# Side-chain changes in a nanobody designed against an ABM domain protein

The starting design is a 119-residue nanobody modelled against a largely helical surface of an ABM domain-containing protein from Alphaproteobacteria. All structures and outcomes here are computed, and none has been measured in a laboratory.

Target sequence: MIARIWRAAAARDKAALYQHHFATRVVPHLEAIDGFSGASLLRREVEGGTEVLALTLWQGLDSIRAFTGPDPDKAVVDPEAQAMLTAFDATAANYEVVVDIRQNVRGAVAAPQVERST

Starting binder sequence: QLQLVESGGGLVQPGGSLRLSCEASGFTASDYLNYWYRQAPGKQRELVAFITDKGTIWYADSVKGRFTISRDNAKNTVYLQMNSLRPEDTAIYYCVTSRLVGLKFEDYWGKGTPVTVSS

A model of the two together, with the target as the first chain:
């Protein structure tokens, strides 16, 4: 399993717009790629705006290449996302996941449920 | 020649139901993401629901529990069942198919079907 990390920045008044774009445009298209295993968008307020990290999980580099083309380190940033961001990395870092421990947290608000259909 | 034809819009009283249809031609709808958008007069277009090529479904909070998206692969048709309609659901409803090609979303829009909810 590979964790892919991509960094960007948005103005504070644009961060929510980018979050919506990520959830409703980016992630649904990633789910169409065989070997895509999940996504998290992380945010932090910094001087000058909001830093965001896109963390995506993949079965292997071949699955990532189905998304990026031959260079798995190349960032894929659609023009709508670019209009919402003040800066973004031209590359993404791919890491082998060697320890993966996640637990349910009591009282946590779950992400919106996604229902499968035939 | 990709085409999308929406139908099933009309005038309905509050609390009523409508079923919108989006018939695809020139492609197989289940191979793409299928979106329903709506746009009320003087307002920005908003996403209502989508169904992915793998059958994953999403709804906007404003319609959750009242609207149901589905797909009939034999008819190559995507549906939006709209129940418990409210005046604020009044809009032109658009069917959209989408895929990612290289670095861009390729979106194909239908012409839209008008829905009016009033007494």
């Amino acid at each position: 399993m590979i964790a892919r990390i991509w960094r960007a920045a948005a103005a504070r008044d644009k961060a929510a717009l980018y979050q919506h774009h990520f959830a409703t445009r980016v992630v649904p298209h990633l789910e169409a790629i065989d070997g895509f295993s999940g996504a998290s968008l992380l945010r932090r307020e910094v001087e000058g705006g909001t830093e965001v990290l896109a963390l995506t999980l993949w079965q292997g580099l071949d699955s990532i290449r189905a998304f990026t083309g031959p260079d798995p380190d190349k960032a894929v940033v659609d023009p709508e996302a670019q209009a919402m961001l003040t800066a973004f990395d031209a590359t993404a870092a791919n890491y082998e996941v060697v320890v993966d421990i996640r637990q349910n947290v009591r009282g946590a608000v779950a992400a919106p449920q996604v229902e499968r259909s035939t | 020649q990709l085409q999308l034809v929406e139908s099933g819009g009309g005038l309905v009283q509050p609390g009523g139901s409508l079923r919108l249809s989006c018939e695809a031609s020139g492609f197989t709808a289940s191979d793409y993401l299928n979106y329903w958008y709506r746009q009320a007069p003087g307002k920005q277009r908003e996403l209502v629901a989508f169904i992915t090529d793998k059958g994953t479904i999403w709804y906007a909070d404003s319609v959750k529990g009242r609207f149901t998206i589905s797909r009939d692969n034999a008819k190559n048709t995507v549906y939006l069942q709209m129940n418990s309609l409210r005046p604020e659901d009044t809009a032109i409803y658009y069917c959209v198919t989408s895929r990612l090609v290289g670095l861009k979303f390729e979106d194909y829009w239908g012409k839209g079907t008008p829905v009016t909810v009033s007494s």

Residues are numbered sequentially along each chain, without an antibody numbering scheme. The binder's Leu33 and Tyr35 in CDR1, Leu47 in the framework, and Phe50, Thr52 and Trp58 in CDR2 cover target Thr24, Arg25, Pro28 and His29. CDR2 also reaches target Glu31 and Ala32 and makes backbone hydrogen bonds with target Glu115 and Ser117. CDR3 extends from target Arg25 and His29 to Phe67 and the stretch from Val76 to Pro79.

Each mutant is built from the best design so far and compared with it. Changes are carried forward only where stated.

1. Binder leucine 100, which lies in CDR3 against target His29 and Phe67, is changed to serine. Predicted binding is on par with that of the starting design. Ser100 only grazes target His29, and binder Phe105 loses its contact with target His21. The leucine's packing therefore seems to contribute little.

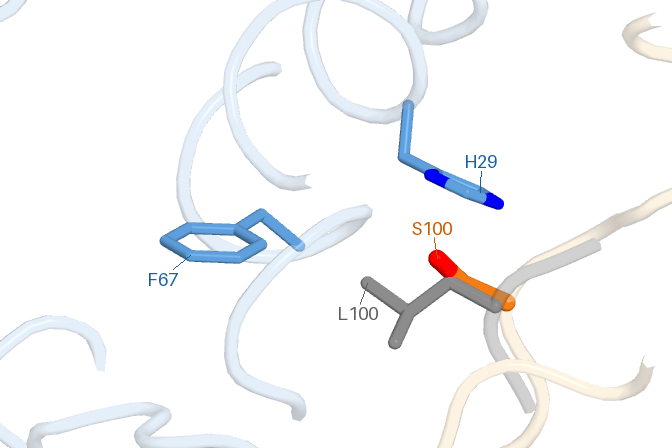
Binder leucine 100 to serine is shown near target His29 and Phe67, with the old side chain gray, the new one orange and the target residues blue. Only one of the repeated predictions is pictured each time, with dashes for its possible hydrogen bonds; some don't hold up in repeat predictions, and the text doesn't count them.

2. The same leucine 100, beside target His29 and Phe67, is changed to aspartate. Introducing this change is predicted to lower binding sharply. The mutant has no reliable modelled position, so its contacts cannot be read. Since serine is tolerated, the likely difficulty is a negative charge next to an aromatic surface, where it could lose access to water.

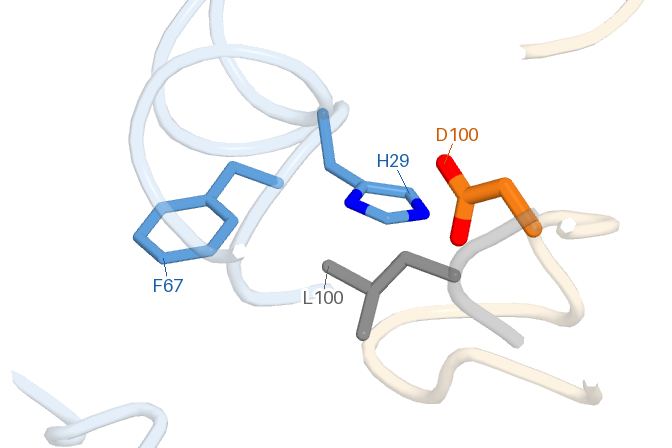
Binder leucine 100 to aspartate is overlaid on the earlier design's pose beside target His29 and Phe67.

3. Binder leucine 33, which rests on target Pro28 and His29, is changed to tyrosine. With this change, the binder's predicted hold loosens greatly. The complex cannot be modelled with confidence, but a plausible explanation is that the long, rigid ring does not fit so close to the target helix.

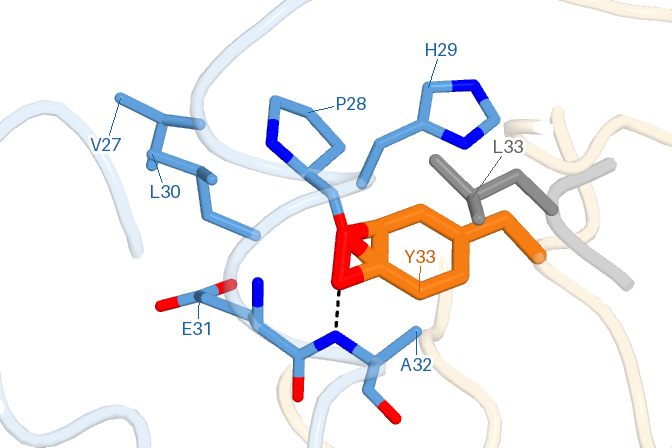
Binder leucine 33 to tyrosine is shown with target residues Val27 through Ala32.

4. Binder leucine 100, in contact with target His29 and Phe67, is changed to tyrosine. Binding is expected to be neither stronger nor weaker. Tyr100 keeps both contacts, reaches target Val76 and hydrogen-bonds to the backbone of target Phe67, while binder Phe105 loses touch with target His21. The position appears to accept uncharged side chains of very different sizes without rewarding extra contact.

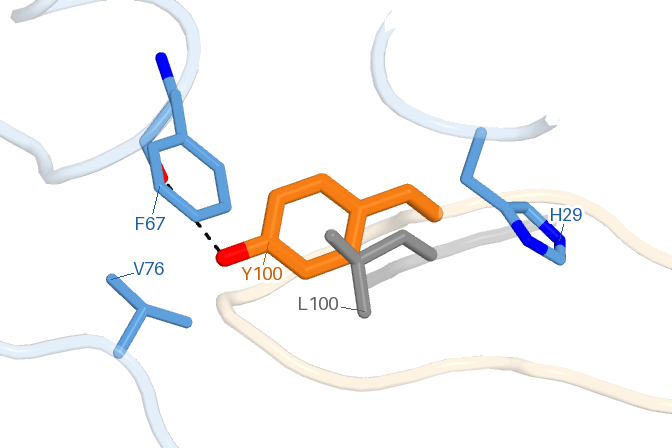
Binder leucine 100 to tyrosine is shown with target His29, Phe67 and Val76.

5. Binder leucine 103, a CDR3 residue lying against target Val76, is changed to glycine. The prediction is that this greatly strengthens binding, and the change is carried forward. Gly103 only brushes target Val76, Asp78 and Pro79, so its contacts do not explain the gain. Removing a bulky, nonpolar side chain may let CDR3 settle more comfortably against the target.

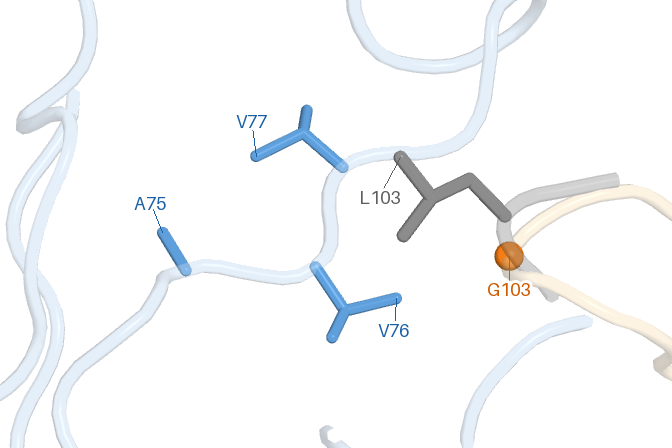
Binder leucine 103 to glycine is shown with target Ala75, Val76 and Val77.

6. Binder phenylalanine 105, nestled among target His21, Arg25, Val26, His29 and Asp78, is changed to isoleucine. This mutant is predicted to bind less strongly. Ile105 reaches only target Arg25 and His29, and binder Thr52, Thr56 and Lys104 lose their respective interactions with target Pro28, Glu31 and Pro79. The broad, flat ring probably fills a space that a smaller, branched side chain cannot, helping to seat the whole binder.

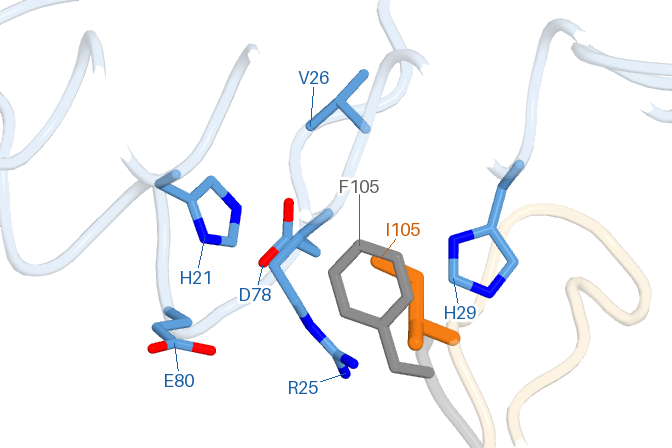
Binder phenylalanine 105 to isoleucine is shown with target His21, Arg25, Val26, His29, Asp78 and Glu80.

7. Binder aspartate 53, which meets target Ala32 from CDR2, is changed to threonine. Predicted binding is better than that of the best design so far, and Thr53 is carried forward with Gly103. The contact is still with target Ala32. An uncharged side chain bearing a methyl group is probably a better neighbour for alanine than a strongly hydrated carboxylate.

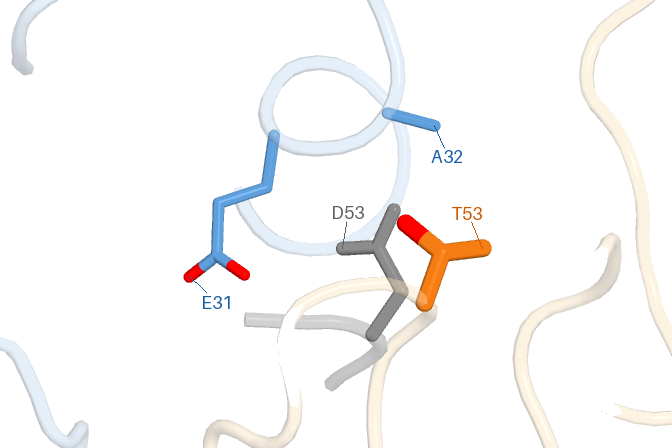
Binder aspartate 53 to threonine is shown with target Glu31 and Ala32.

8. Two binder changes come together: threonine 52 to asparagine and leucine 100 to tyrosine. Thr52 lies against target Pro28 and Glu31 and hydrogen-bonds to the latter, while Leu100 touches target His29 and Phe67. Introducing the pair is predicted to lower binding greatly. Asn52 hydrogen-bonds to target Glu31 and the Pro28 backbone but loses the threonine's packing, whereas Tyr100 keeps the leucine's partners. Binder Lys54 gains contact with target Ala32, and binder Tyr35 loses target His29. Tyr100 alone is tolerated in an earlier design, so suspicion falls on Asn52, although its effect is not isolated.

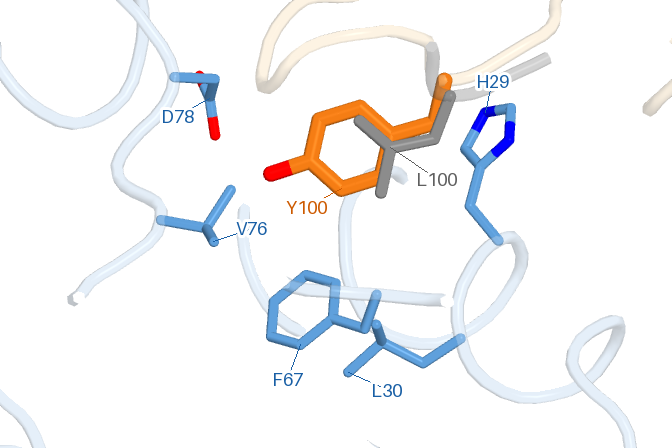
Binder leucine 100 to tyrosine is shown with target His29, Leu30, Phe67, Val76 and Asp78.

9. Binder leucine 33, against target Pro28 and His29, is changed to valine, and threonine 53, against target Ala32, to proline. With these changes the predicted hold tightens, and both are carried forward. Each new residue keeps the old partners, while binder Ser98 gains a hydrogen bond to target Arg25 and a backbone hydrogen bond to target His29. The smaller valine may allow a closer fit and the proline may stiffen CDR2, but neither can be credited alone.

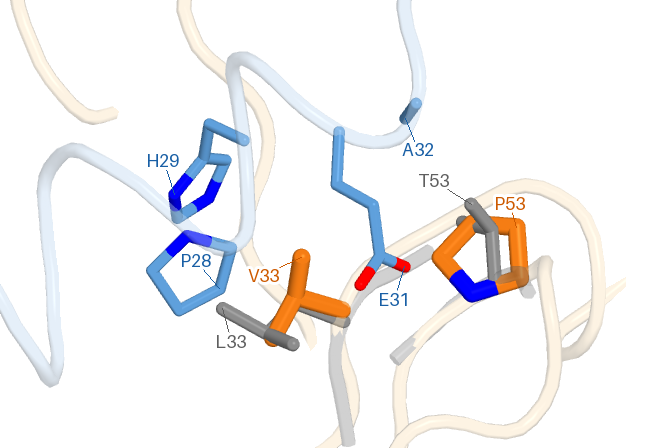
Binder leucine 33 to valine and threonine 53 to proline are shown with target Pro28, His29, Glu31 and Ala32.

10. Binder lysine 54, which lies along target Glu31 and hydrogen-bonds to its backbone, is changed to arginine. Binding is expected to be neither stronger nor weaker. Arg54 preserves these interactions and adds a hydrogen bond to the backbone of target Ile33. Either long, positive side chain seems adequate, perhaps because the extra bond merely replaces one to water.

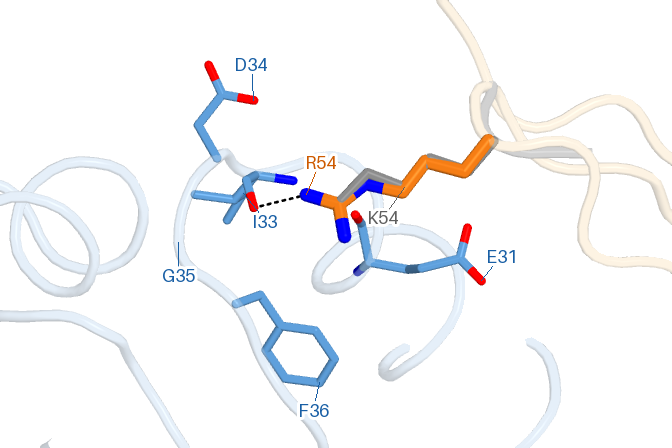
Binder lysine 54 to arginine is shown with target Glu31 and Ile33 through Phe36.

11. Binder tyrosine 35, which hydrogen-bonds to the backbone of target Thr24 and touches target Arg25 and His29, is changed to arginine. The prediction is that this weakens binding. Arg35 keeps the backbone bond and the contact with target Arg25, and it hydrogen-bonds to target His29 as binder Ser98 loses a bond to that residue. Placing a positive charge so near target Arg25 is the likely cost.

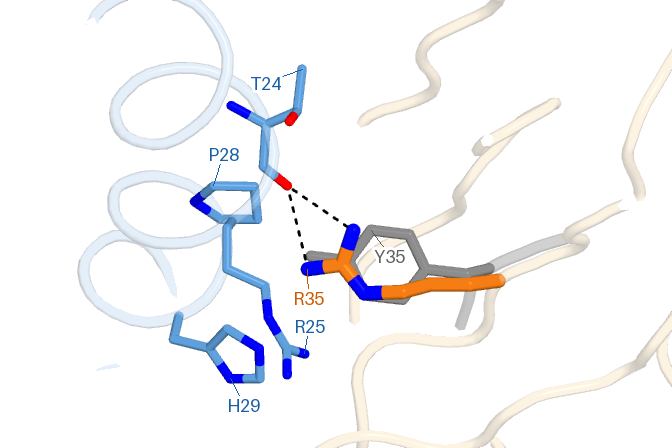
Binder tyrosine 35 to arginine is shown with target Thr24, Arg25, Pro28 and His29.

12. Binder glycine 103, which skims target Val76 through Pro79, is changed to aspartate. This mutant is predicted to bind about as strongly. Asp103 makes the same faint contacts, although binder Ser98 loses its backbone hydrogen bond to target His29. The earlier gain here thus seems to come from removing leucine more than from any special flexibility of glycine.

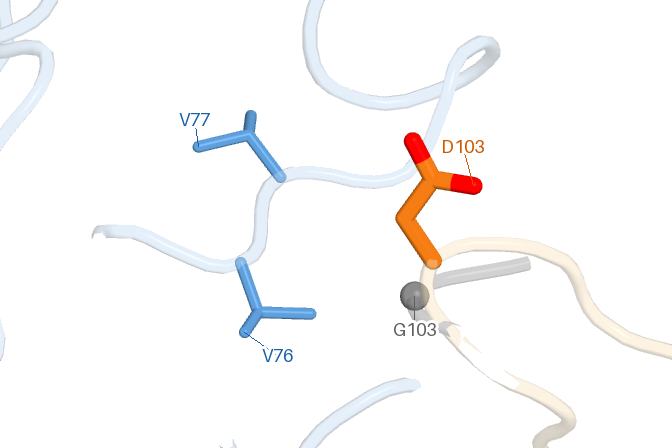
Binder glycine 103 to aspartate is shown with target Val76 and Val77.

13. Binder lysine 104, which rests on target Pro79, is changed to isoleucine. Predicted binding is on par with that of the best design so far. Ile104 meets the same proline, suggesting that this contact uses the side chain's hydrocarbon surface and does not need a charge.

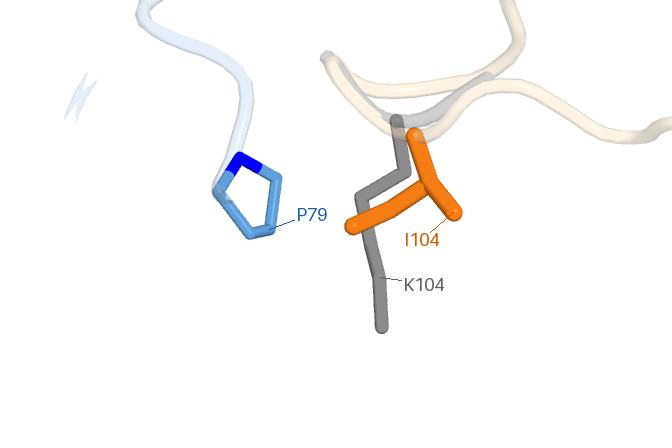
Binder lysine 104 to isoleucine is shown with target Pro79.

14. Binder threonine 52, which fits against target Pro28 and Glu31 and hydrogen-bonds to the glutamate, is changed to isoleucine. Introducing this change is predicted to lower binding. Ile52 retains the packing but has no hydroxyl group, and the hydrogen bonds to target Glu31 from both this position and binder Thr56 disappear. Threonine probably suits the site by combining compact packing with a hydrogen-bond donor.

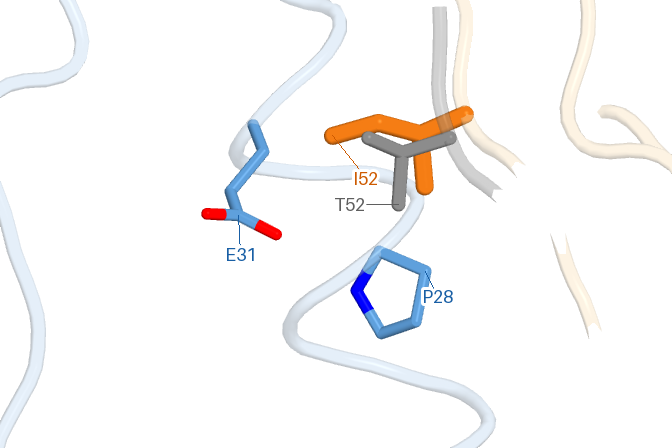
Binder threonine 52 to isoleucine is shown with target Pro28 and Glu31.

15. Binder tyrosine 59 is changed to serine and serine 98 to aspartate. Tyr59 scarcely reaches target Glu115, whereas Ser98 hydrogen-bonds to target Arg25 and His29. With this pair, the predicted hold loosens greatly. Ser59 has no consistent target partner. Asp98 forms a salt bridge with target Arg25, but target His29 loses its bonds to position 98 and its contact with binder Tyr35. Disruption around this histidine may outweigh the salt bridge, though either change could contribute.

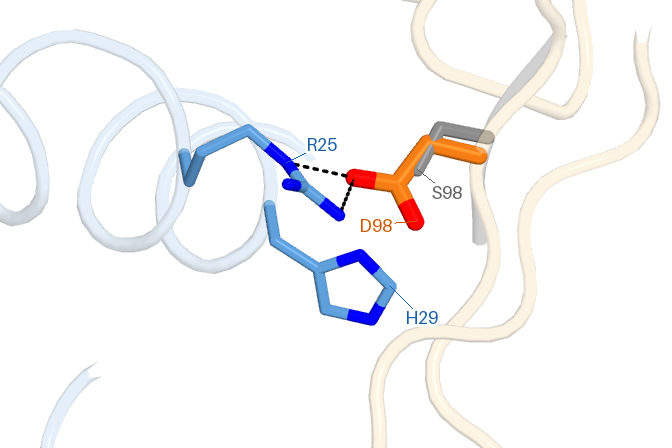
Binder serine 98 to aspartate is shown with target Arg25 and His29.

16. Binder tyrosine 59, in slight contact with target Glu115, is changed to valine. Binding is expected to be neither stronger nor weaker. Val59 makes no lasting contact with the target, so the ring appears dispensable. This points toward Asp98 as the problem in the preceding mutant, with the caution that valine and serine may behave differently at position 59.

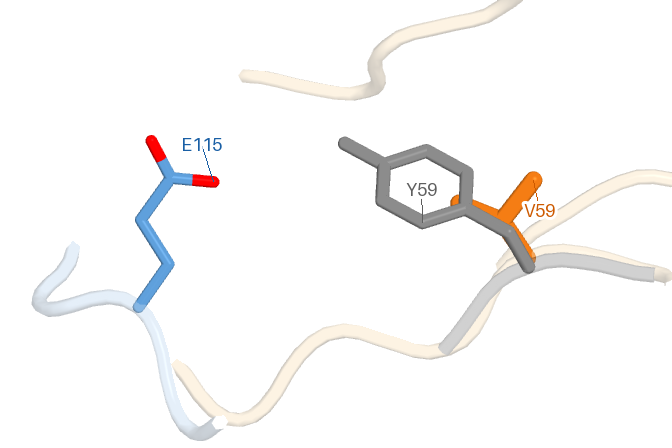
Binder tyrosine 59 to valine is shown with target Glu115.

17. Binder tyrosine 35 is changed to leucine and isoleucine 57 to arginine. Tyr35 bonds to the backbone of target Thr24 and lies against target Arg25 and His29, while Ile57 touches target Glu115. The prediction is that the pair weakens binding. Neither new side chain stays in contact with the target. Leucine lacks tyrosine's reach and hydroxyl group, and the flexible arginine may favor solvent despite the nearby glutamate, but their effects cannot be separated.

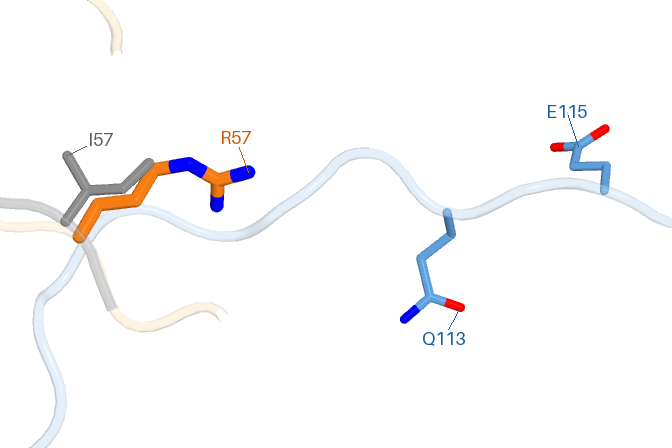
Binder isoleucine 57 to arginine is shown with target Gln113 and Glu115.

The best design overall is mutant 9, which combines leucine 33 to valine, aspartate 53 to proline and leucine 103 to glycine. Its interface is modelled with confidence, and its predicted binding is far better than that of the starting design.

Final binder sequence: QLQLVESGGGLVQPGGSLRLSCEASGFTASDYVNYWYRQAPGKQRELVAFITPKGTIWYADSVKGRFTISRDNAKNTVYLQMNSLRPEDTAIYYCVTSRLVGGKFEDYWGKGTPVTVSS

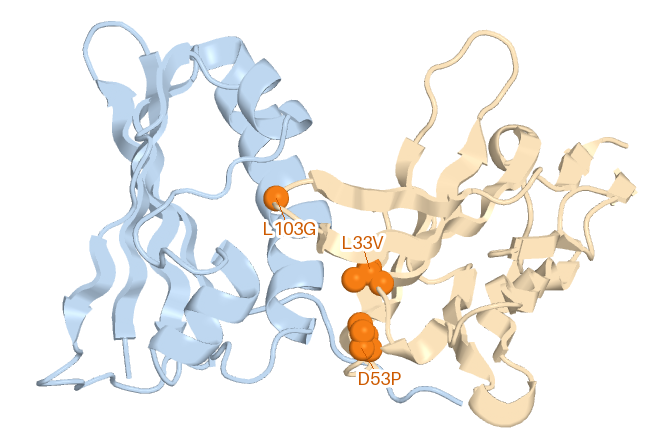
The final complex is shown with the target pale blue, the binder pale orange and the side chains that differ from the start as orange spheres.

The predictions favor a binder that fits closely around the target helix from Thr24 to Ala32. Its core appears to need a broad aromatic ring at 105, a tyrosine at 35 that reaches the target backbone, and small hydroxyl-bearing side chains at 52, for target Glu31, and probably at 98, for target Arg25 and His29. Compact, uncharged residues are favored at binder positions 33 and 53, with valine and proline the best pairing tried, and glycine or aspartate is preferred to leucine at 103. Binder positions 54, 59, 100 and 104 allow some variety.

The predictions disfavor tyrosine at binder position 33, positive charge at 35, negative charge at 53 or 100 and probably at 98, and isoleucine at 52 or 105. They reward preserving the packing and hydrogen bonds on the central helix more than adding contacts at its margins.